# Editing an antibody against an inhibitor I9 domain protein

The target is an inhibitor I9 domain-containing protein from Bacteroidales. Its site consists mainly of strands and loops, mixing hydrophobic, polar and charged side chains.

Target sequence, possibly a single domain: MDKISFELQREMNSRPFGEFDVIITLMEGVNADSLNLKSYRVLMSNILAARLTAKEVQALAQNEGVEAIEPDAQVGIL

Starting antibody, heavy and light variable domains: VH: QVQLVQSGAEVKKPGASVKVSCKASGYIFTYYYIHWVRQAPGQGLEWVGWINPGSDRPFYAQKFRGRVTMTRDTSISTAYMELSRLRSDDTAVYYCARVMFYFYFNEDLEAPWGRGTLVTVSS VL: QAVLTQPPSVSGAPGQRVTISCTGSSSVLGPNYPVHWYQQLPGTAPKLLIYEDDKRLSGVPDRFSGSKSGTSASLAITGLQAEDEADYYCQSPDKSINDDVFGGGTQLTVL

Folding the sequences together gives this model.
């Protein structure tokens, strides 16, 4: 609940069968392989990017190795 | 016009602490991670850690865990790195850098660095 | 325990092509682990050139290019110019320790 950002939860509620580009922050010492993700990119240490369904996001939020899940779209004012 | 302005050079004795500041301007401070990277005289780059100013979540390089604290003050758009229990091999220029992120819709392609803060640790 | 290995120096004449290698262990530069390249001109802060293996930052000339294959990455500079004389660093997350490690750096000399 508090792992999934408000903005991401709102997007998932509006498109319950959609896919979402997300940024996943891992707890210290956690390896990305432990998440069993089908596909991901490591952006930098402990930060991953992935494209997930709402069900996958919610399952990932139950993982003790995950600290936060946020929308991949960072709002740029440019 | 994106700028990162760092605090001035510091001279410290072994065992002391130092806190380096990095003031951001020209962009929304909370939207971009900030790395801290150091470079000892005549040496290569060494990553110290990053902070997410929006969430106040830091992540530290293994070598510095227990001695480094990264914080920020969003009211003045400023990030901080504090290194404690200084020793002579901590003498280095300390840089802050904004990370360009892969997922911006307009691909903000600026990845500015501060000019660096020299920290000298000597007896 | 150097994780990313770069040659300490390379050189080339103006107009020539040079390459700078960055070789990692299996804990870096693997699938899903990008390489980034930085240029540091003498007396200045580093600046990002190439991100996510092969993407140029805006304003970086197209004579700079990056590639990655297996646990090796390469920065290529064609049409070498005097202002390219600098130190170059690769960087990648290290899977085994979760640090964002830099290579040792490569000094490029333009003769």
């Amino acid at each position: 609940m508090d792992k999934i950002s408000f903005e991401l939860q709102r997007e998932m509620n509006s498109r319950p069968f959609g896919e979402f580009d997300v940024i996943i922050t891992l707890m210290e010492g956690v390896n990305a392989d432990s998440l069993n993700l089908k596909s991901y990119r490591v952006l930098m240490s402990n930060i991953l990017a992935a494209r997930l369904t709402a069900k996958e996001v919610q399952a990932l939020a139950q993982n003790e190795g995950v600290e936060a899940i946020e929308p991949d779209a960072q709002v740029g004012i440019l | 016009q994106v700028q990162l302005v760092q605090s001035g050079a510091e001279v410290k004795k072994p065992g002391a602490s130092v806190k380096v500041s990095c003031k951001a301007s020209g962009y929304i401070f909370t939207y971009y991670y900030i790395h801290w990277v150091r470079q000892a005289p005549g040496q290569g780059l060494e990553w110290v850690g990053w902070i997410n100013p929006g969430s106040d979540r830091p992540f530290y390089a293994q070598k510095f865990r227990g001695r480094v604290t990264m914080t920020r003050d969003t009211s003045i758009s400023t990030a901080y790195m504090e290194l404690s229990r200084l020793r002579s091999d901590d003498t280095a220029v300390y840089y802050c850098a904004r990370v360009m992120f892969y997922f911006y819709f307009n691909e903000d392609l600026e990845a500015p660095w501060g000019r660096g803060t020299l920290v000298t640790v000597s007896s | 325990q150097a994780v990313l290995t770069q040659p300490p120096s390379v050189s080339g004449a103006p107009g020539q092509r040079v390459t700078i290698s960055c070789t990692g262990s299996s804990s870096v530069l693997g699938p899903n682990y990008p390489v980034h390249w930085y240029q540091q001109l003498p007396g200045t802060a580093p600046k990002l050139l190439i991100y996510e293996d092969d993407k140029r930052l805006s304003g970086v000339p197209d004579r700079f290019s990056g590639s990655k294959s297996g646990t090796s990455a390469s920065l290529a500079i064609t049409g070498l110019q005097a202002e390219d004389e600098a130190d170059y660093y690769c960087q990648s997350p290290d899977k085994s320790i979760n640090d964002d490690v830099f290579g040792g750096g490569t000094q490029l000399t333009v003769l």

Every structure and outcome here comes from computational modelling of the interface, and none is measured. Numbering is sequential along each chain. Antibody residues are marked heavy or light, and all others belong to the target. The parent sequence is the best design so far.

## Heavy R57K/Y104S/D108G

Problem: What does heavy R57K/Y104S/D108G do to the starting design?

Solution: Predicted affinity is about the same, so the edits are dropped. Heavy Lys57 still touches target Glu67 but loses arginine's salt bridge. Neither heavy Tyr104 nor heavy Asp108 has a steady contact to lose.

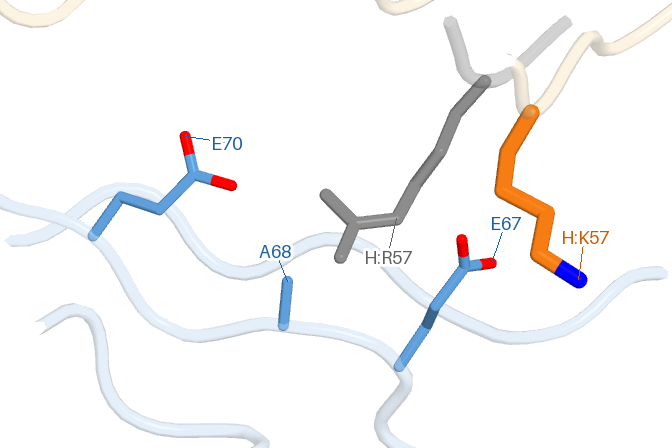
Heavy R57K near target Glu67 and Glu70, with the old side chain gray, the new one orange and the target blue. These views use one predicted model apiece and draw its polar contacts as dashes; the discussion ignores those that don't recur across predictions.

## Heavy Y31D, light Y33F/D99G

Problem: How does heavy Y31D fare with light Y33F/D99G?

Solution: The calculation disfavors this mutant. In the parent sequence, light Tyr33 rests on Val42, the light Asp99 backbone hydrogen-bonds to Ser45, and heavy Tyr31 grazes Gln74. The mutant cannot be placed reliably, so its contacts offer no explanation.

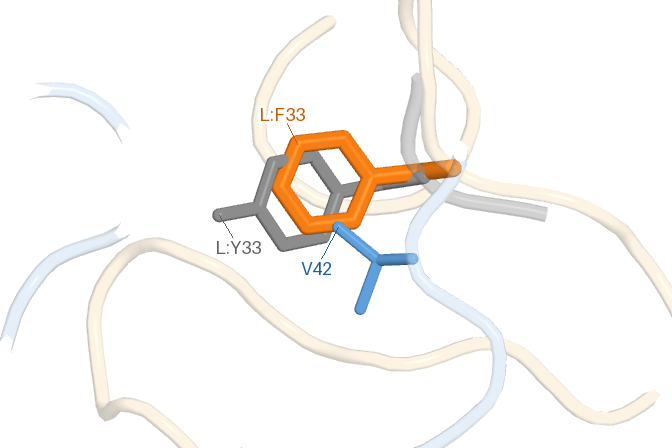
Light Y33F beside target Val42.

## Heavy F103Y, light P93F/N98D

Problem: What follows from heavy F103Y plus light P93F/N98D?

Solution: Predicted binding hardly changes, and the parent sequence stays. The antibody shifts, and heavy residue 103 trades Ile23 for Glu70. Light Phe93 meets Ser45 instead of Met44, while light Asp98 loses asparagine's hydrogen bonds. Gains and losses may cancel.

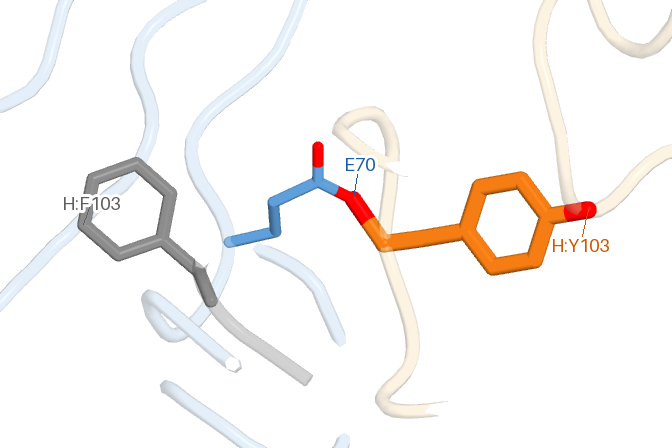
Heavy F103Y near target Glu70, with the old binder overlaid on the new pose.

## Light P34V

Problem: What happens with light P34V alone?

Solution: Predicted affinity is much higher, and the edit is carried forward. Proline rests against Val42, whereas valine contacts Arg41 and Leu43 and makes a backbone-to-backbone hydrogen bond with Val42. Proline lacks a backbone NH, so replacing it plausibly lets the loop pair with this target strand.

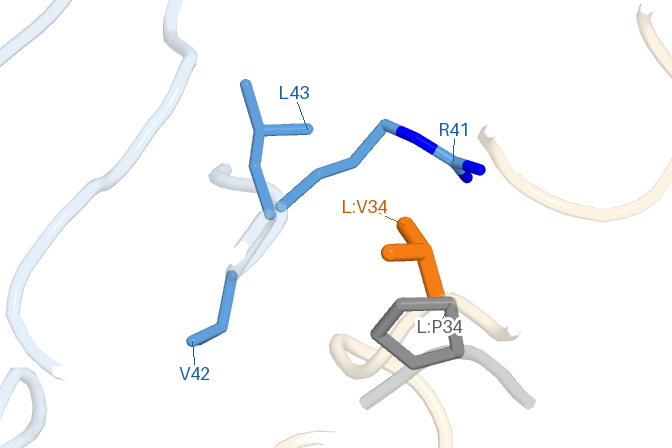
Light P34V beside target Arg41, Val42 and Leu43.

## Heavy R57K, light Q91I/P93F

Problem: How does heavy R57K with light Q91I/P93F compare?

Solution: It is predicted to weaken binding greatly. Heavy Lys57 loses the Glu67 salt bridge, light Phe93 exchanges Met44 for Ser45, and light residue 91 stays off the target. Heavy R57K and light P93F each appear in an earlier neutral mutant, so light Q91I, the combination or the changed parent sequence may be responsible.

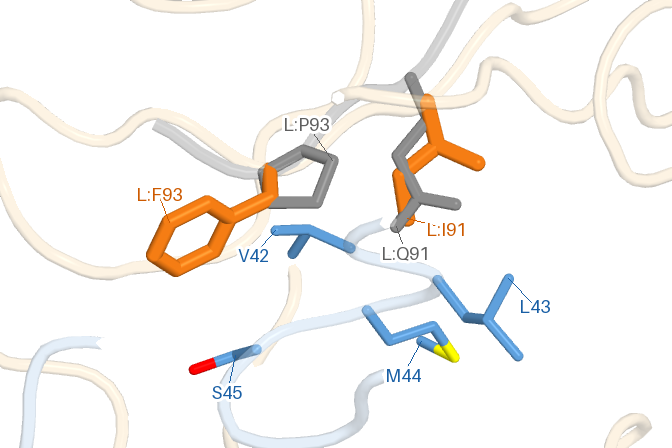
Light Q91I/P93F near target Val42, Met44 and Ser45.

## Heavy S55E, light K55Y/D100E

Problem: What is the effect of heavy S55E with light K55Y/D100E?

Solution: Predicted affinity is lower. Light Glu100 still hydrogen-bonds to Ser45 but no longer nestles against it, and light Tyr55 loses lysine's contact with Leu78. Heavy Glu55 brings a negative charge near Glu67, which may repel it.

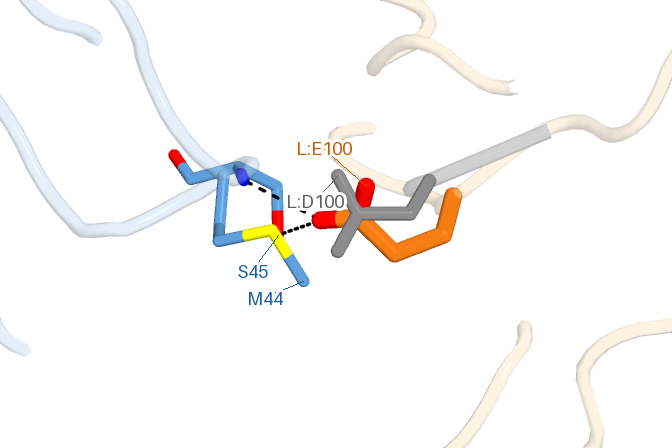
Light D100E beside target Met44 and Ser45.

## Heavy Y102L/F103H, light P93V

Problem: Where does heavy Y102L/F103H with light P93V lead?

Solution: The calculation favors this mutant, which becomes the parent sequence. Heavy residue 102 moves from Ala73, Gln74 and Ile77 to Ile47. Heavy His103 gives up Ile23 but donates a hydrogen bond to Glu70, which phenylalanine's ring cannot do. Light Val93 keeps Val42 and Met44 and adds Ser45. Any of the three may contribute.

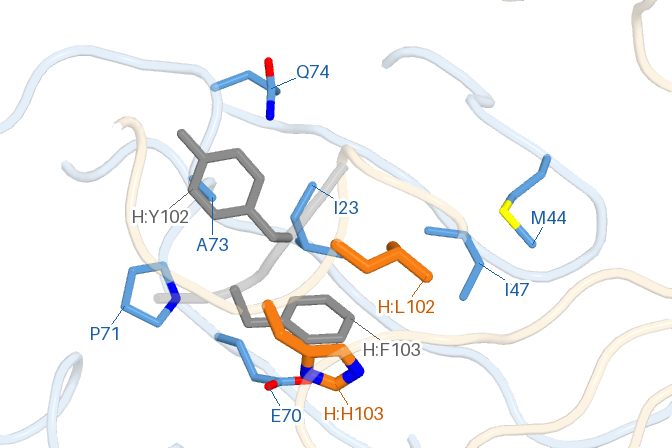
Heavy Y102L/F103H among target Ile23, Ile47, Glu70 and Ala73.

## Heavy M100E, light N32H/Y33R

Problem: What comes of heavy M100E plus light N32H/Y33R?

Solution: The calculation shows no clear preference, so the edits are left behind. Heavy Glu100 loses methionine's contacts with Gln74, while light His32 adds a hydrogen bond to the Tyr40 backbone. Both light positions keep their Val42 contacts, which may explain the tolerance.

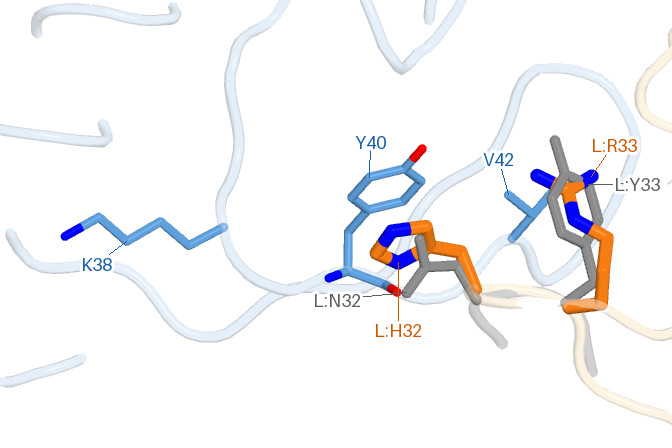
Light N32H/Y33R near target Tyr40 and Val42.

## Heavy H103K

Problem: How does heavy H103K perform by itself?

Solution: Predicted affinity is essentially unchanged, and histidine stays. Lysine replaces the hydrogen bond to Glu70 with a salt bridge, suggesting that either polar partner suits this carboxylate.

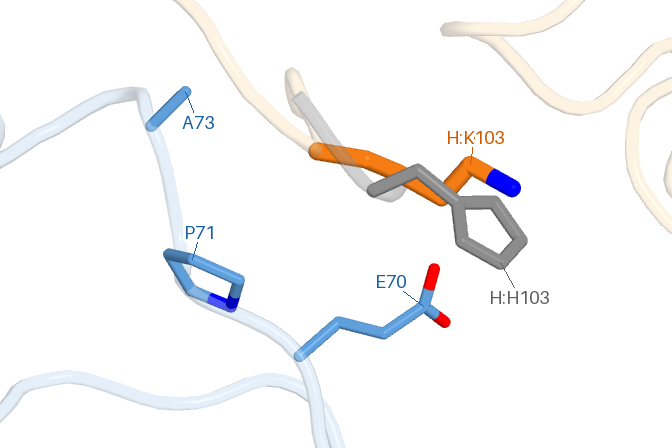
Heavy H103K near target Glu70, Pro71 and Ala73.

## Heavy R57K/H103F, light N32G

Problem: What does heavy R57K/H103F do alongside light N32G?

Solution: These edits are predicted to weaken binding. The heavy edits remove the Glu67 salt bridge and the Glu70 hydrogen bond. Light Gly32 keeps the backbone bond to Val42 but has no side chain to lay against Tyr40. The losses may add up.

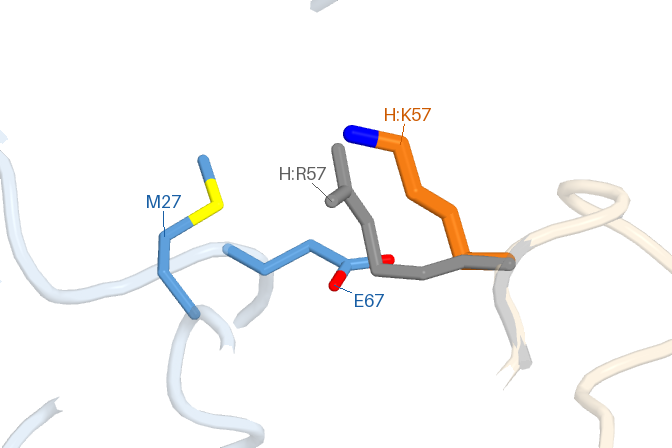
Heavy R57K beside target Met27 and Glu67.

## Heavy W50M/F105P, light Y51W

Problem: How does the design respond to heavy W50M/F105P with light Y51W?

Solution: Predicted binding holds level, and the parent sequence is retained. Heavy Met50 keeps Ile47 but loses Met44 and the hydrogen bonds to Ser45. Light residue 51 switches from Gln74 to Met44, perhaps compensating. Heavy residue 105 remains peripheral.

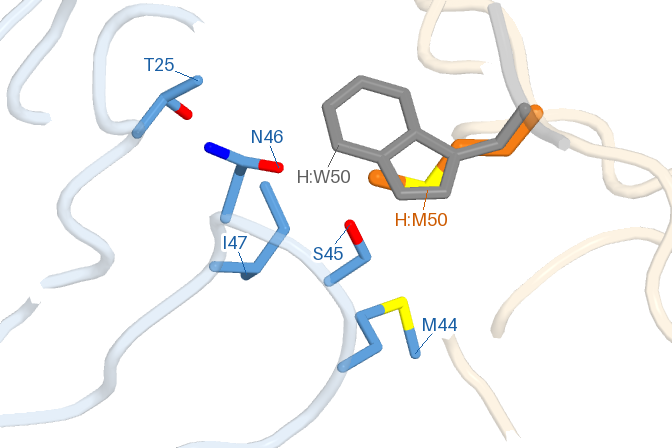
Heavy W50M near target Met44, Ser45 and Ile47.

## Heavy Y33F/L102R, light D99T

Problem: What results from heavy Y33F/L102R with light D99T?

Solution: The mutant is predicted to strengthen binding and becomes the parent sequence. Heavy Phe33 keeps Ile47 but loses tyrosine's hydrogen bond to Thr25. Heavy residue 102 leaves Ile47 for Ala73, and light residue 99 still only brushes Ser45. The gain may be indirect, since heavy Trp47, heavy Trp50 and heavy Phe101 now reach Met44, Thr25 and Ile23, respectively.

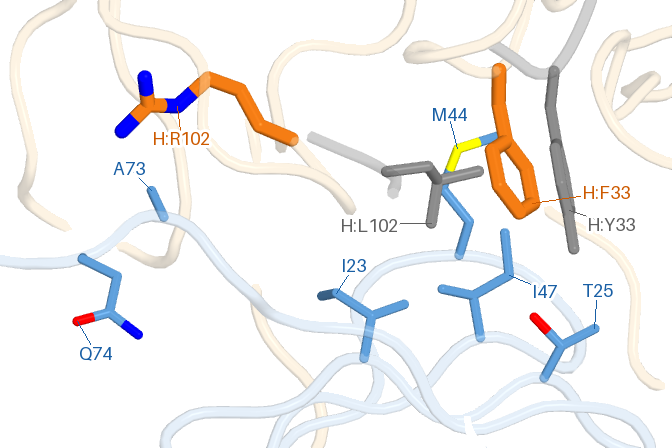
Heavy Y33F/L102R among target Thr25, Ile47 and Ala73.

## Heavy N52K

Problem: What does the single edit heavy N52K do?

Solution: It lowers predicted affinity. Asparagine only skims Glu70, whereas lysine forms a salt bridge with it. However, heavy Trp47 loses Met44, heavy Trp50 loses Thr25, and heavy Arg57 loses a hydrogen bond to the Leu26 backbone. Accommodating lysine may cost more than the charge pair returns.

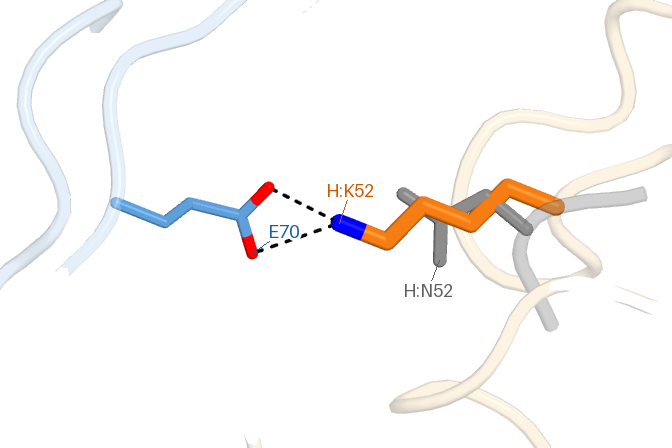
Heavy N52K beside target Glu70.

## Heavy P58T

Problem: How does heavy P58T compare with the parent sequence?

Solution: It is disfavored by the calculation. Neither side chain steadily touches the target, yet heavy His35 loses Met44, heavy Arg57 loses its Leu26 bond, and light Val93 loses Ser45. Proline's rigidity may help position the binding loops.

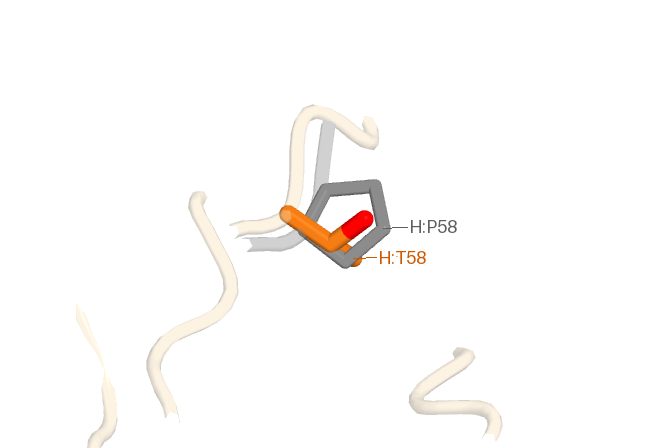
Heavy P58T, with no target residue close enough to draw.

## Heavy F101P, light Y33P/D100S

Problem: What happens with heavy F101P and light Y33P/D100S?

Solution: Predicted affinity is far lower. The antibody shifts, and heavy Pro101 keeps only Leu43 from phenylalanine's contacts with Ile23, Leu43, Met44 and Ile47. Light Pro33 scarcely reaches Val42, and light Ser100 loses Met44 and the hydrogen bonds to Ser45. The smaller side chains probably leave the hydrophobic patch poorly covered.

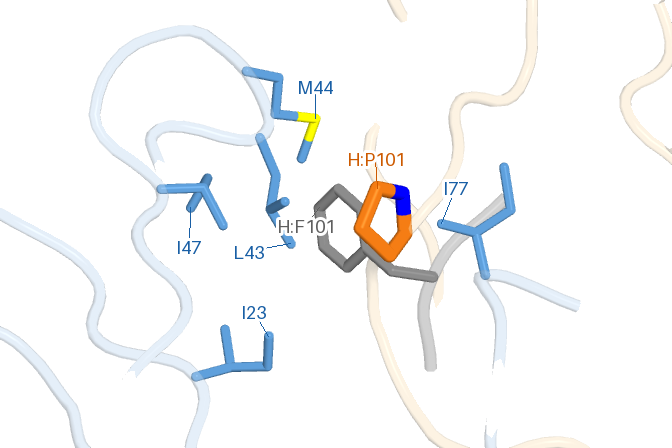
Heavy F101P near target Ile23, Leu43, Met44 and Ile47.

## Heavy Y33F/Y102R/F103H, light P34V/P93V/D99T

The best design overall carries these six edits. Its interface is confidently modelled, and its predicted affinity is far higher than that of the starting antibody.

Final sequence: VH: QVQLVQSGAEVKKPGASVKVSCKASGYIFTYYFIHWVRQAPGQGLEWVGWINPGSDRPFYAQKFRGRVTMTRDTSISTAYMELSRLRSDDTAVYYCARVMFRHYFNEDLEAPWGRGTLVTVSS VL: QAVLTQPPSVSGAPGQRVTISCTGSSSVLGPNYVVHWYQQLPGTAPKLLIYEDDKRLSGVPDRFSGSKSGTSASLAITGLQAEDEADYYCQSVDKSINTDVFGGGTQLTVL

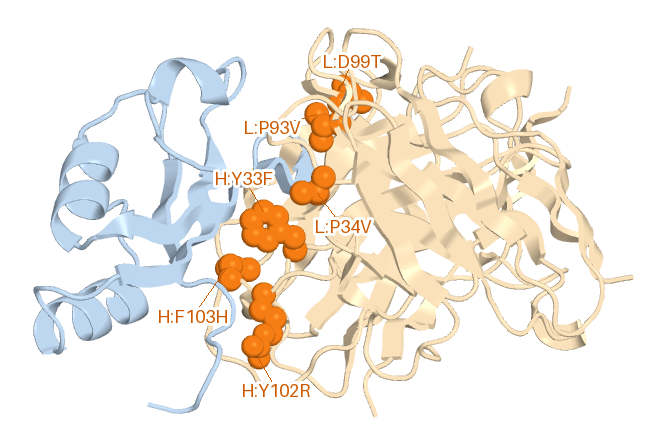
The final complex, with the target pale blue, the binder pale orange and the changed side chains as orange spheres.

The predictions favor hydrophobic cover over target Leu43, Met44 and Ile47, supplied by aromatic rings at heavy 33, 47, 50 and 101 and a compact valine at light 93. The clearest single gain is valine in place of proline at light 34, beside the strand running through Val42.

Around that core, they favor polar partners: light Asp100 for Ser45, heavy Arg57 for Glu67, and histidine or lysine at heavy 103 for Glu70, although this evidence comes mostly from combined edits. They disfavor lysine at heavy 52, threonine in place of heavy Pro58, and shrinking heavy Phe101, light Tyr33 and light Asp100 together.